Q: The target is a GH25 family lysozyme from Lactococcus lactis.

Target sequence: VPSDFVFIKATEGTKYINPTWREQADQVTQANKLLGFYHFASTGNPIAEADFFISVVKDYIGKAVLVLDFEAGAINAWGNIGARQFLNRVKEKTGINPMIYMSAEVTR

Starting binder: RRRLRLRRRKMILSAYKDGRPAMVPADDPEAEAAAREILDPDELAEADSLTARLLRAAGIPVGPEPIEVSFLVVEDED

Predicted structure:
Amino acid sequence: VPSDFVFIKATEGTKYINPTWREQADQVTQANKLLGFYHFASTGNPIAEADFFISVVKDYIGKAVLVLDFEAGAINAWGNIGARQFLNRVKEKTGINPMIYMSAEVTR
Amino acid sequence: RRRLRLRRRKMILSAYKDGRPAMVPADDPEAEAAAREILDPDELAEADSLTARLLRAAGIPVGPEPIEVSFLVVEDED
């Protein structure tokens, strides 16, 4: 069994891509560790952010855990409804239920 | 070469019926409750999910009881 699970930031909003995400993913794989990617929710359209996230990590779908990082300003902009829209869209398009990460600011 | 920064994050992993774990900071019951409100309990109950299988392959005992787990997070340092 691989020793650790490693989560890599892939995307944020509808335009930001971590410029080294592939190199990072390759390093995790070469170290024989398991891989996850997260999307940092911003204040845009949750469906558009989900589609963007999926489009970037498309080659790893089925091979990596997918995570919504739902904290900070996104909590206020999206509310629970927006978070569900993101999660459900990822499930619809990929067949994979993503994880949710929430922080201490989740209720505010 | 690019410097990679590994950071260890301590989280409470809650999983409902083998399916869809939520990760929240330790000692944050409001975050756990909020995550529950976002996650569909029936959907959680249905999940024979790839997510749970991948976490278990990493040695993380995904189950109905919340557990404290440390994950590695890789991000760029400037």

A: Every structure and outcome here is a computed prediction, with no binding measurements behind it.

Q: Will E30D with I60L let the binder engage the target more strongly?

A: No, about as strongly in the prediction, so the starting design remains the reference. Binder Glu30, in the first helix, only grazes target Thr107 and Arg108, and the shorter Asp makes no lasting contact. At loop position 60, Ile and Leu both just brush target Phe5.

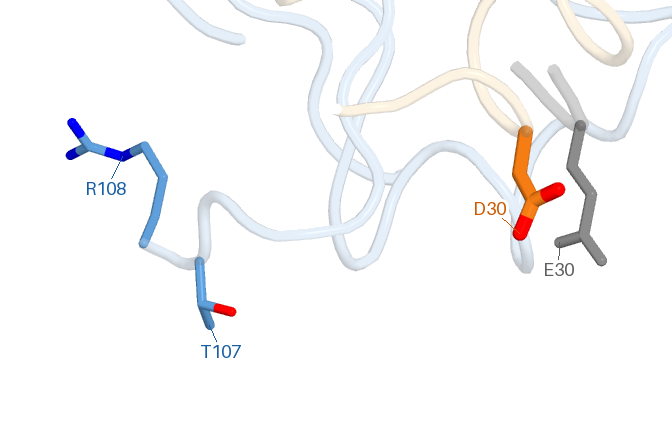
E30D near Thr107 and Arg108, with the old side chain gray, the new one orange and target residues blue. Here and below, any dashes link polar atoms that lie close in one sampled model; some don't hold up in repeat predictions, and the text doesn't count them.

Q: Would you keep the A34E, A57R mutant or drop it?

A: Either way; predicted binding doesn't shift, and the reference stays. In the binder's first helix, Glu34 rests against target Met102 as Ala did. In the second, Arg57 trades glancing contact with target Val1 and Pro2 for an equally faint one with Leu34.

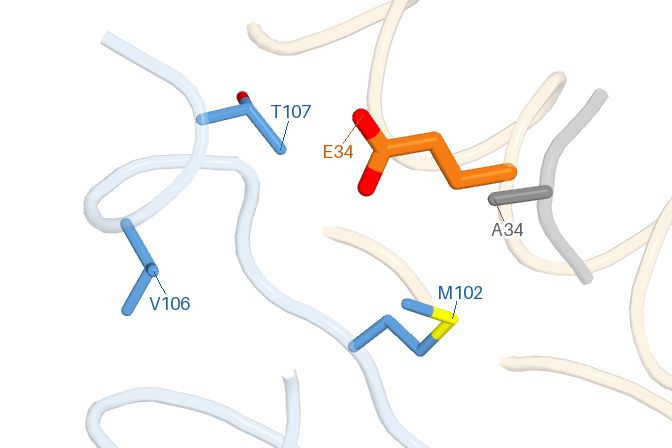
A34E with target Met102, Val106 and Thr107.

Q: Claim: the A35G, E43Y mutant and the reference bind about equally. True or false?

A: False; the mutant is predicted to bind worse, with no reliable placement on the target. Binder Ala35 lies near target Ile100 and Met102, and glycine may loosen its helix. Tyr43 cannot reproduce the loop glutamate's salt bridge to target Lys91. Either substitution could be responsible.

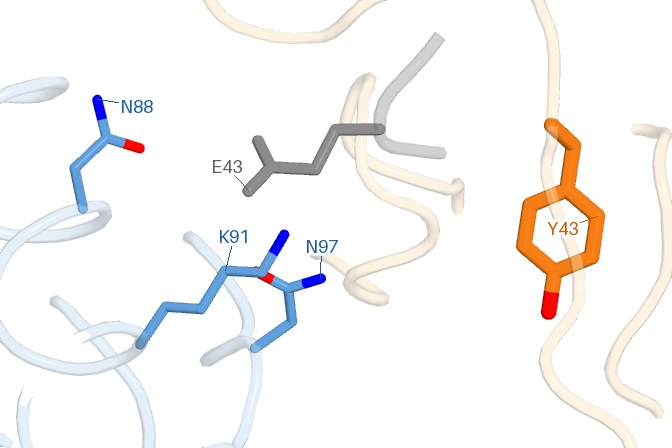
E43Y laid onto the earlier design's pose, near target Asn88, Lys91 and Asn97.

Q: Will A58M with F71R strengthen the interaction?

A: No, the model expects weaker binding and cannot settle on a pose. Binder Ala58, in the second helix, touches target Phe5 and Leu34, while Phe71, in the third strand, lies against target Phe5 and Phe7. Methionine might crowd this oily patch, and arginine would bring a charge into it.

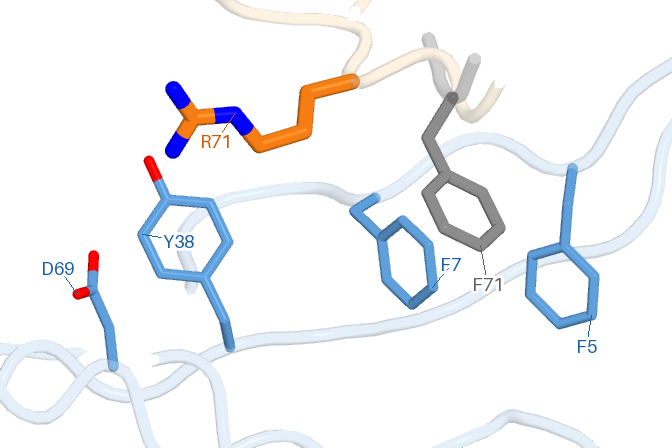
F71R laid onto the earlier design's pose, beside target Phe5, Phe7 and Tyr38.

Q: Keep or drop D42L with E75D?

A: Keep it; predicted binding improves, making this the new reference. Binder Asp42 has no persistent contact, whereas Leu42 and its loop neighbor Pro41 lean on target Arg84, plausibly along the nonpolar stem of its side chain. Loop position 75 stays unengaged, but adjacent Asp76 gains a hydrogen bond to target Tyr16. Either substitution may contribute.

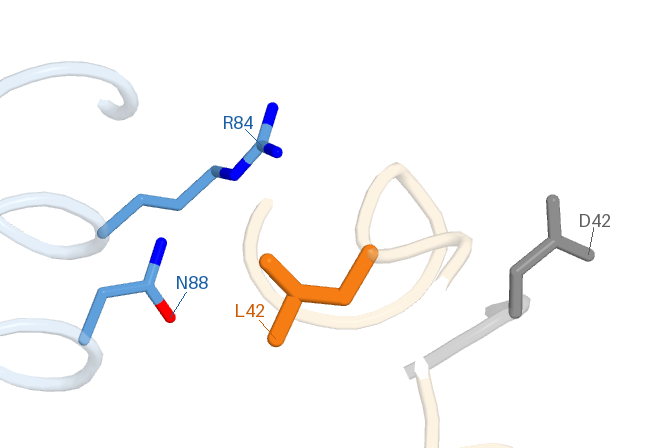
D42L near target Arg84 and Asn88, with the old binder laid onto the new pose.

Q: True or false: A34Y with I38L binds about as well as the reference?

A: False; it is predicted to bind worse. Binder Tyr34 keeps target Met102 and adds Val106. One helical turn along, Leu38 retains target Asn80, Ala83 and Met102 and the backbone bond to Arg84, but loses Phe70 and Ile100. Isoleucine's shape may fit this pocket better, though the bulky tyrosine could also be at fault.

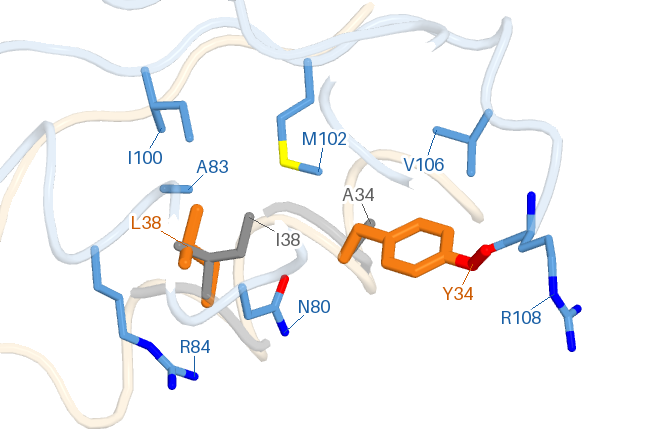
I38L and A34Y among target Asn80, Ala83, Arg84, Ile100, Met102 and Val106.

Q: Will M23H with A34N give a stronger grip?

A: No, a far weaker one in the prediction, with no dependable pose. Binder Met23, in the second strand, nestles against target Phe7, Met99 and Tyr101 while its backbone pairs with Ile100 and Met102. A rigid, polar histidine probably suits that site poorly. Asn34, a weak helix former replacing alanine beside target Met102, may add to the loss.

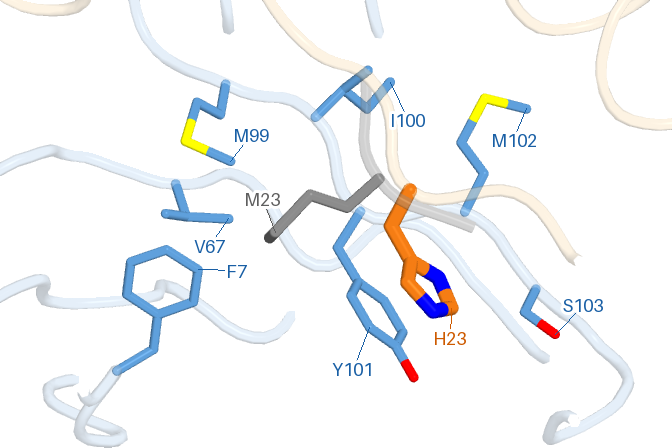
M23H surrounded by target Phe7, Val67, Met99 and Tyr101.

Q: Would you keep R2H with M11I?

A: Drop it; predicted binding suffers badly, and the pose becomes uncertain. Binder Arg2, in a loop, only skims target Glu23 and Gln27, while Met11, in the first strand, rests on target Tyr101. The shorter, branched isoleucine may fit that ring less well, but the substitutions aren't separated.

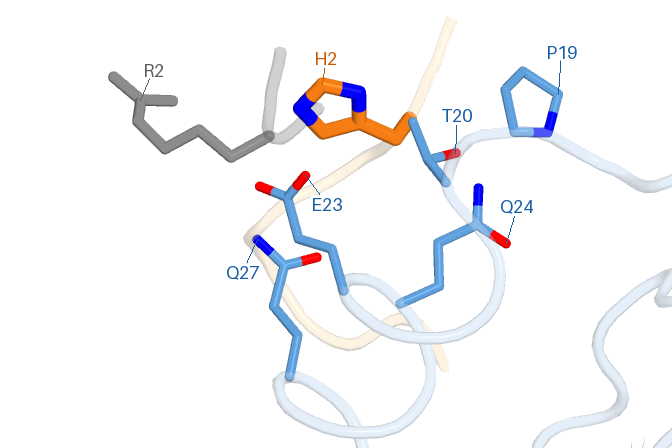
R2H laid onto the earlier design's pose, near target Glu23, Gln24 and Gln27.

Q: Claim: P21Y with E43P binds about like the reference. True or false?

A: False; it is predicted to bind better and becomes the reference. In the binder's second strand, Tyr21 keeps proline's contact with target Met99 and backbone bond to Ile100. Tyrosine suits a strand better and offers more surface, which may help. Glu43 has no stable partner in the outgoing reference, nor does Pro43. Binder Ala31 newly meets target Met102.

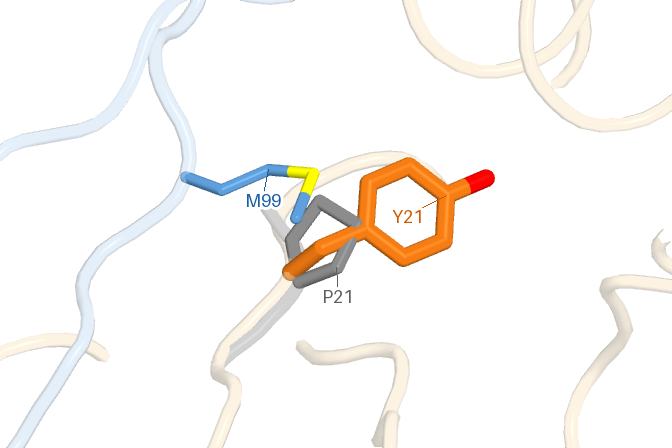
P21Y beside target Met99.

Q: Will Y21Q with A57R engage the target more strongly?

A: No, less strongly, the model predicts. Binder Gln21 preserves the contacts with target Met99 and Ile100, and position 57 stays clear of the target, so the contacts alone don't explain it. Since A57R appeared in an earlier neutral mutant, losing the aromatic ring is the likelier cause.

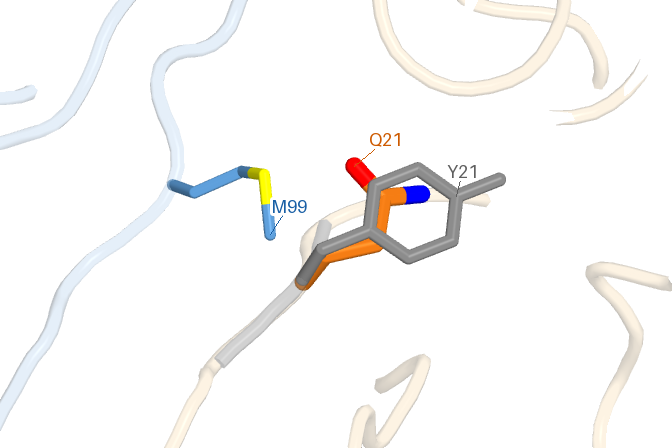
Y21Q beside target Met99.

Q: Keep or drop M23H with D76H?

A: Drop it; predicted binding falls sharply, and no convincing pose emerges. Binder Met23 touches target Phe7, Val67 and Met99. Loop residue Asp76 forms a salt bridge with target Lys9 and a hydrogen bond with Tyr16, and histidine removes its negative charge. Both M23H mutants fare very poorly, casting suspicion on that substitution without isolating it.

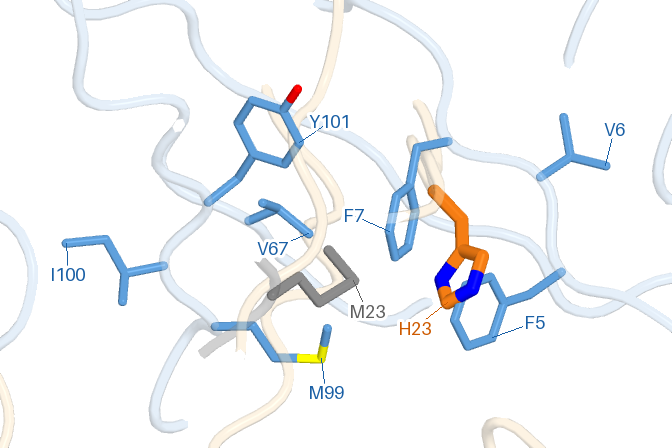
M23H laid onto the earlier design's pose, among target Phe7, Val67, Met99 and Tyr101.

Q: True or false: L54W with S70H binds about as well as the reference?

A: True, about equally in the prediction, so neither is retained. In the binder's second helix, Trp54 adds target Phe5 to leucine's contacts with Lys63, Ala64 and Val65. In the third strand, His70 gains backbone hydrogen bonds to target Val1 and Ser3. However, binder Asp76 loses its salt bridge to target Lys9 and binder Ala58 leaves target Leu34, perhaps offsetting the gains.

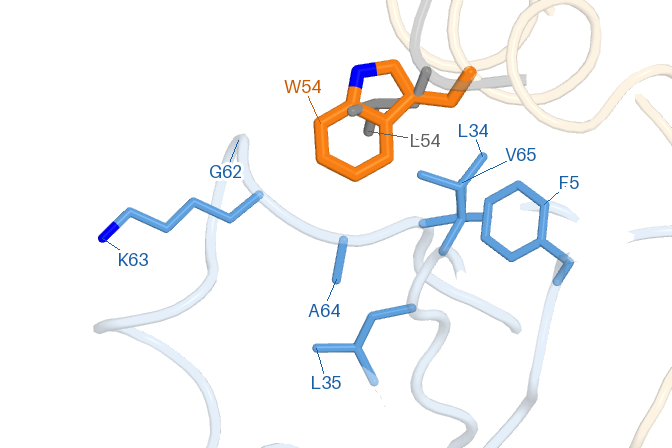
L54W near target Phe5, Lys63, Ala64 and Val65.

Q: Will A22V with L72D tighten binding?

A: Yes, binding is predicted to be stronger, and this becomes the reference. Binder Asp72 keeps the third strand's backbone bonds to target Phe5 and Phe7 and its contact with Val6. Where leucine merely touches target Lys33, aspartate forms a salt bridge, a plausible source of the gain. Binder Val22, like alanine, hardly reaches target Ile100, though it may steady the second strand.

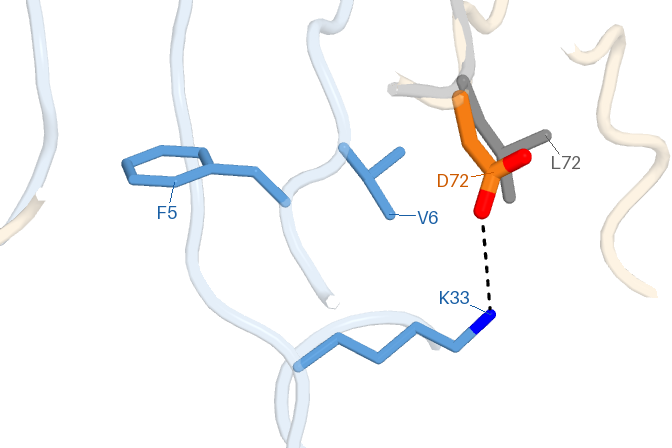
L72D with target Phe5, Val6 and Lys33.

Q: Would you keep R2E with I60L?

A: Either way; computed binding holds level, and the reference stands. Binder position 2 hydrogen bonds to target Gln27 through its backbone, which may be why reversing the charge is tolerated. Binder Leu60 touches target Ser3 just as isoleucine does.

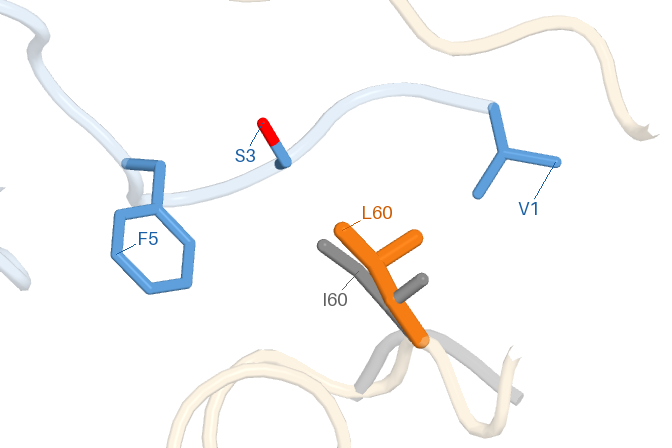
I60L near target Val1, Ser3 and Phe5.

Q: Claim: P41A with L54H and the reference bind about equally. True or false?

A: True, according to the model, so the reference is unchanged. Binder Ala41 preserves proline's contact with target Arg84. Binder His54 keeps target Phe5 and Val65 and exchanges contact with Ala64 for a hydrogen bond to the Lys63 backbone, which may compensate for its polarity.

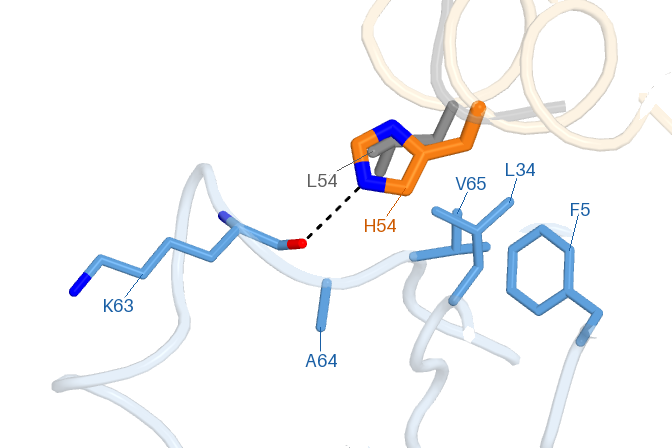
L54H near target Phe5, Lys63, Ala64 and Val65.

Q: Will L54F with V74A let the binder engage more strongly?

A: Yes, more strongly in the prediction, giving a new reference. Binder Phe54 covers target Phe5, Ala64 and Val65 and adds Lys63. In the third strand, Ala74 keeps the backbone bonds to target Phe7 and Lys9 and contact with Gln24, and adds Ile8. Binder Asp75 gains a backbone bond to target Gln24. The smaller alanine may let the strand settle closer, and since Trp and His at 54 came with no gain, a ring alone is no sure explanation.

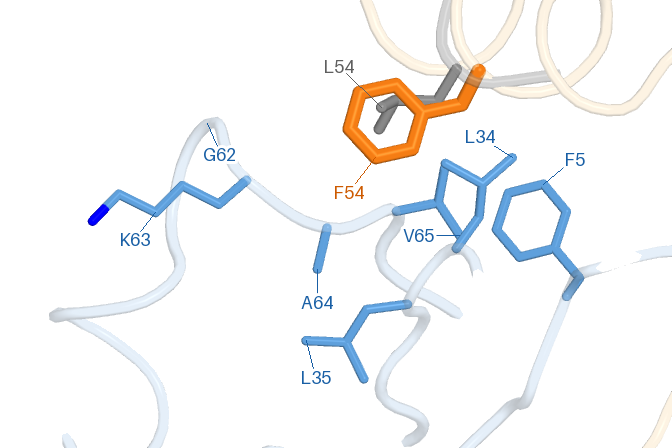
L54F near target Phe5, Lys63, Ala64 and Val65.

Q: Keep or drop L39F with G59Y?

A: Drop it; predicted binding suffers greatly. Binder Phe39 keeps target Ile100 and adds Arg84, but its helix neighbors lose out: Ala34 leaves target Met102, Glu37 loses its backbone bond to Arg84, and Ile38 leaves Ala83. The ring may displace the helix. Binder Tyr59, like glycine, only grazes target Val1, but could strain its loop.

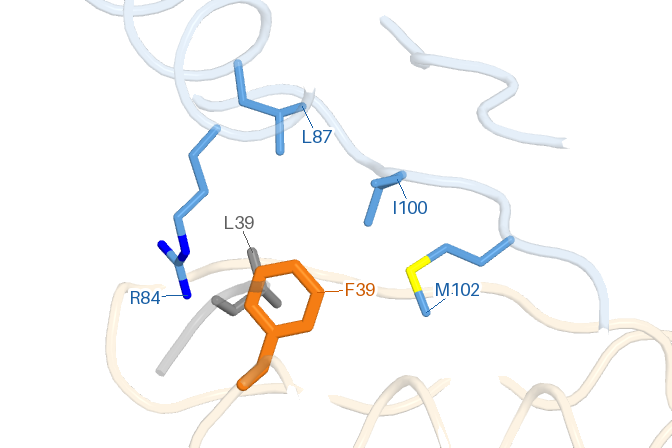
L39F among target Arg84, Leu87, Ile100 and Met102.

Q: Which design comes out best overall?

A: The one carrying P21Y, A22V, D42L, E43P, L54F, L72D, V74A and E75D. It is predicted to bind far better than the start, with a confidently modelled interface.

Final binder: RRRLRLRRRKMILSAYKDGRYVMVPADDPEAEAAAREILDPLPLAEADSLTARFLRAAGIPVGPEPIEVSFDVADDED

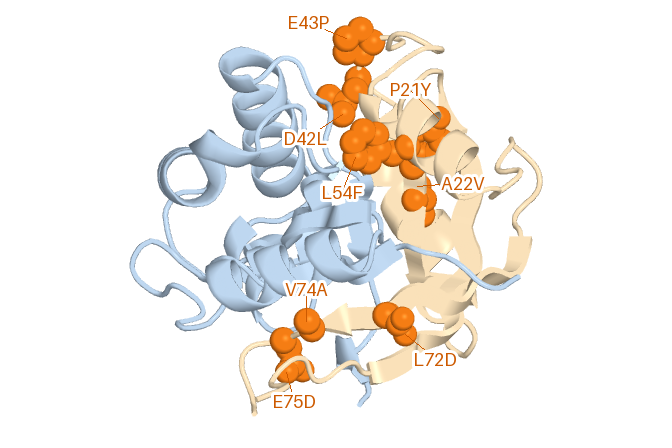
The final complex, with the target pale blue, the binder pale orange and side chains that differ from the start as orange spheres.

Q: What does this target want from a binder?

A: The predictions favor backbone pairing along its strands: binder positions 21 and 23 with target Ile100 and Met102, and binder 72 and 74 with target Phe5, Phe7 and Lys9.

They also favor nonpolar cover for the target's oily surface. Binder Tyr21 and Met23 meet target Met99, Met11 meets Tyr101, and Phe54 and Phe71 meet Phe5. Binder Ile38 fits beside target Phe70, Ile100 and Met102, with Leu42 against Arg84 and a small Ala74 against Ile8. At the edges, binder Asp72 and Asp76 complement target Lys33 and Lys9.

Substitutions came in pairs, so individual preferences remain inferences. The predictions discourage polar or charged replacements at binder 21, 23 and 71, reshaping Met11 or Ile38, and added bulk at 39, 58 or 59. Binder positions 30, 41, 57 and 60 appear more forgiving.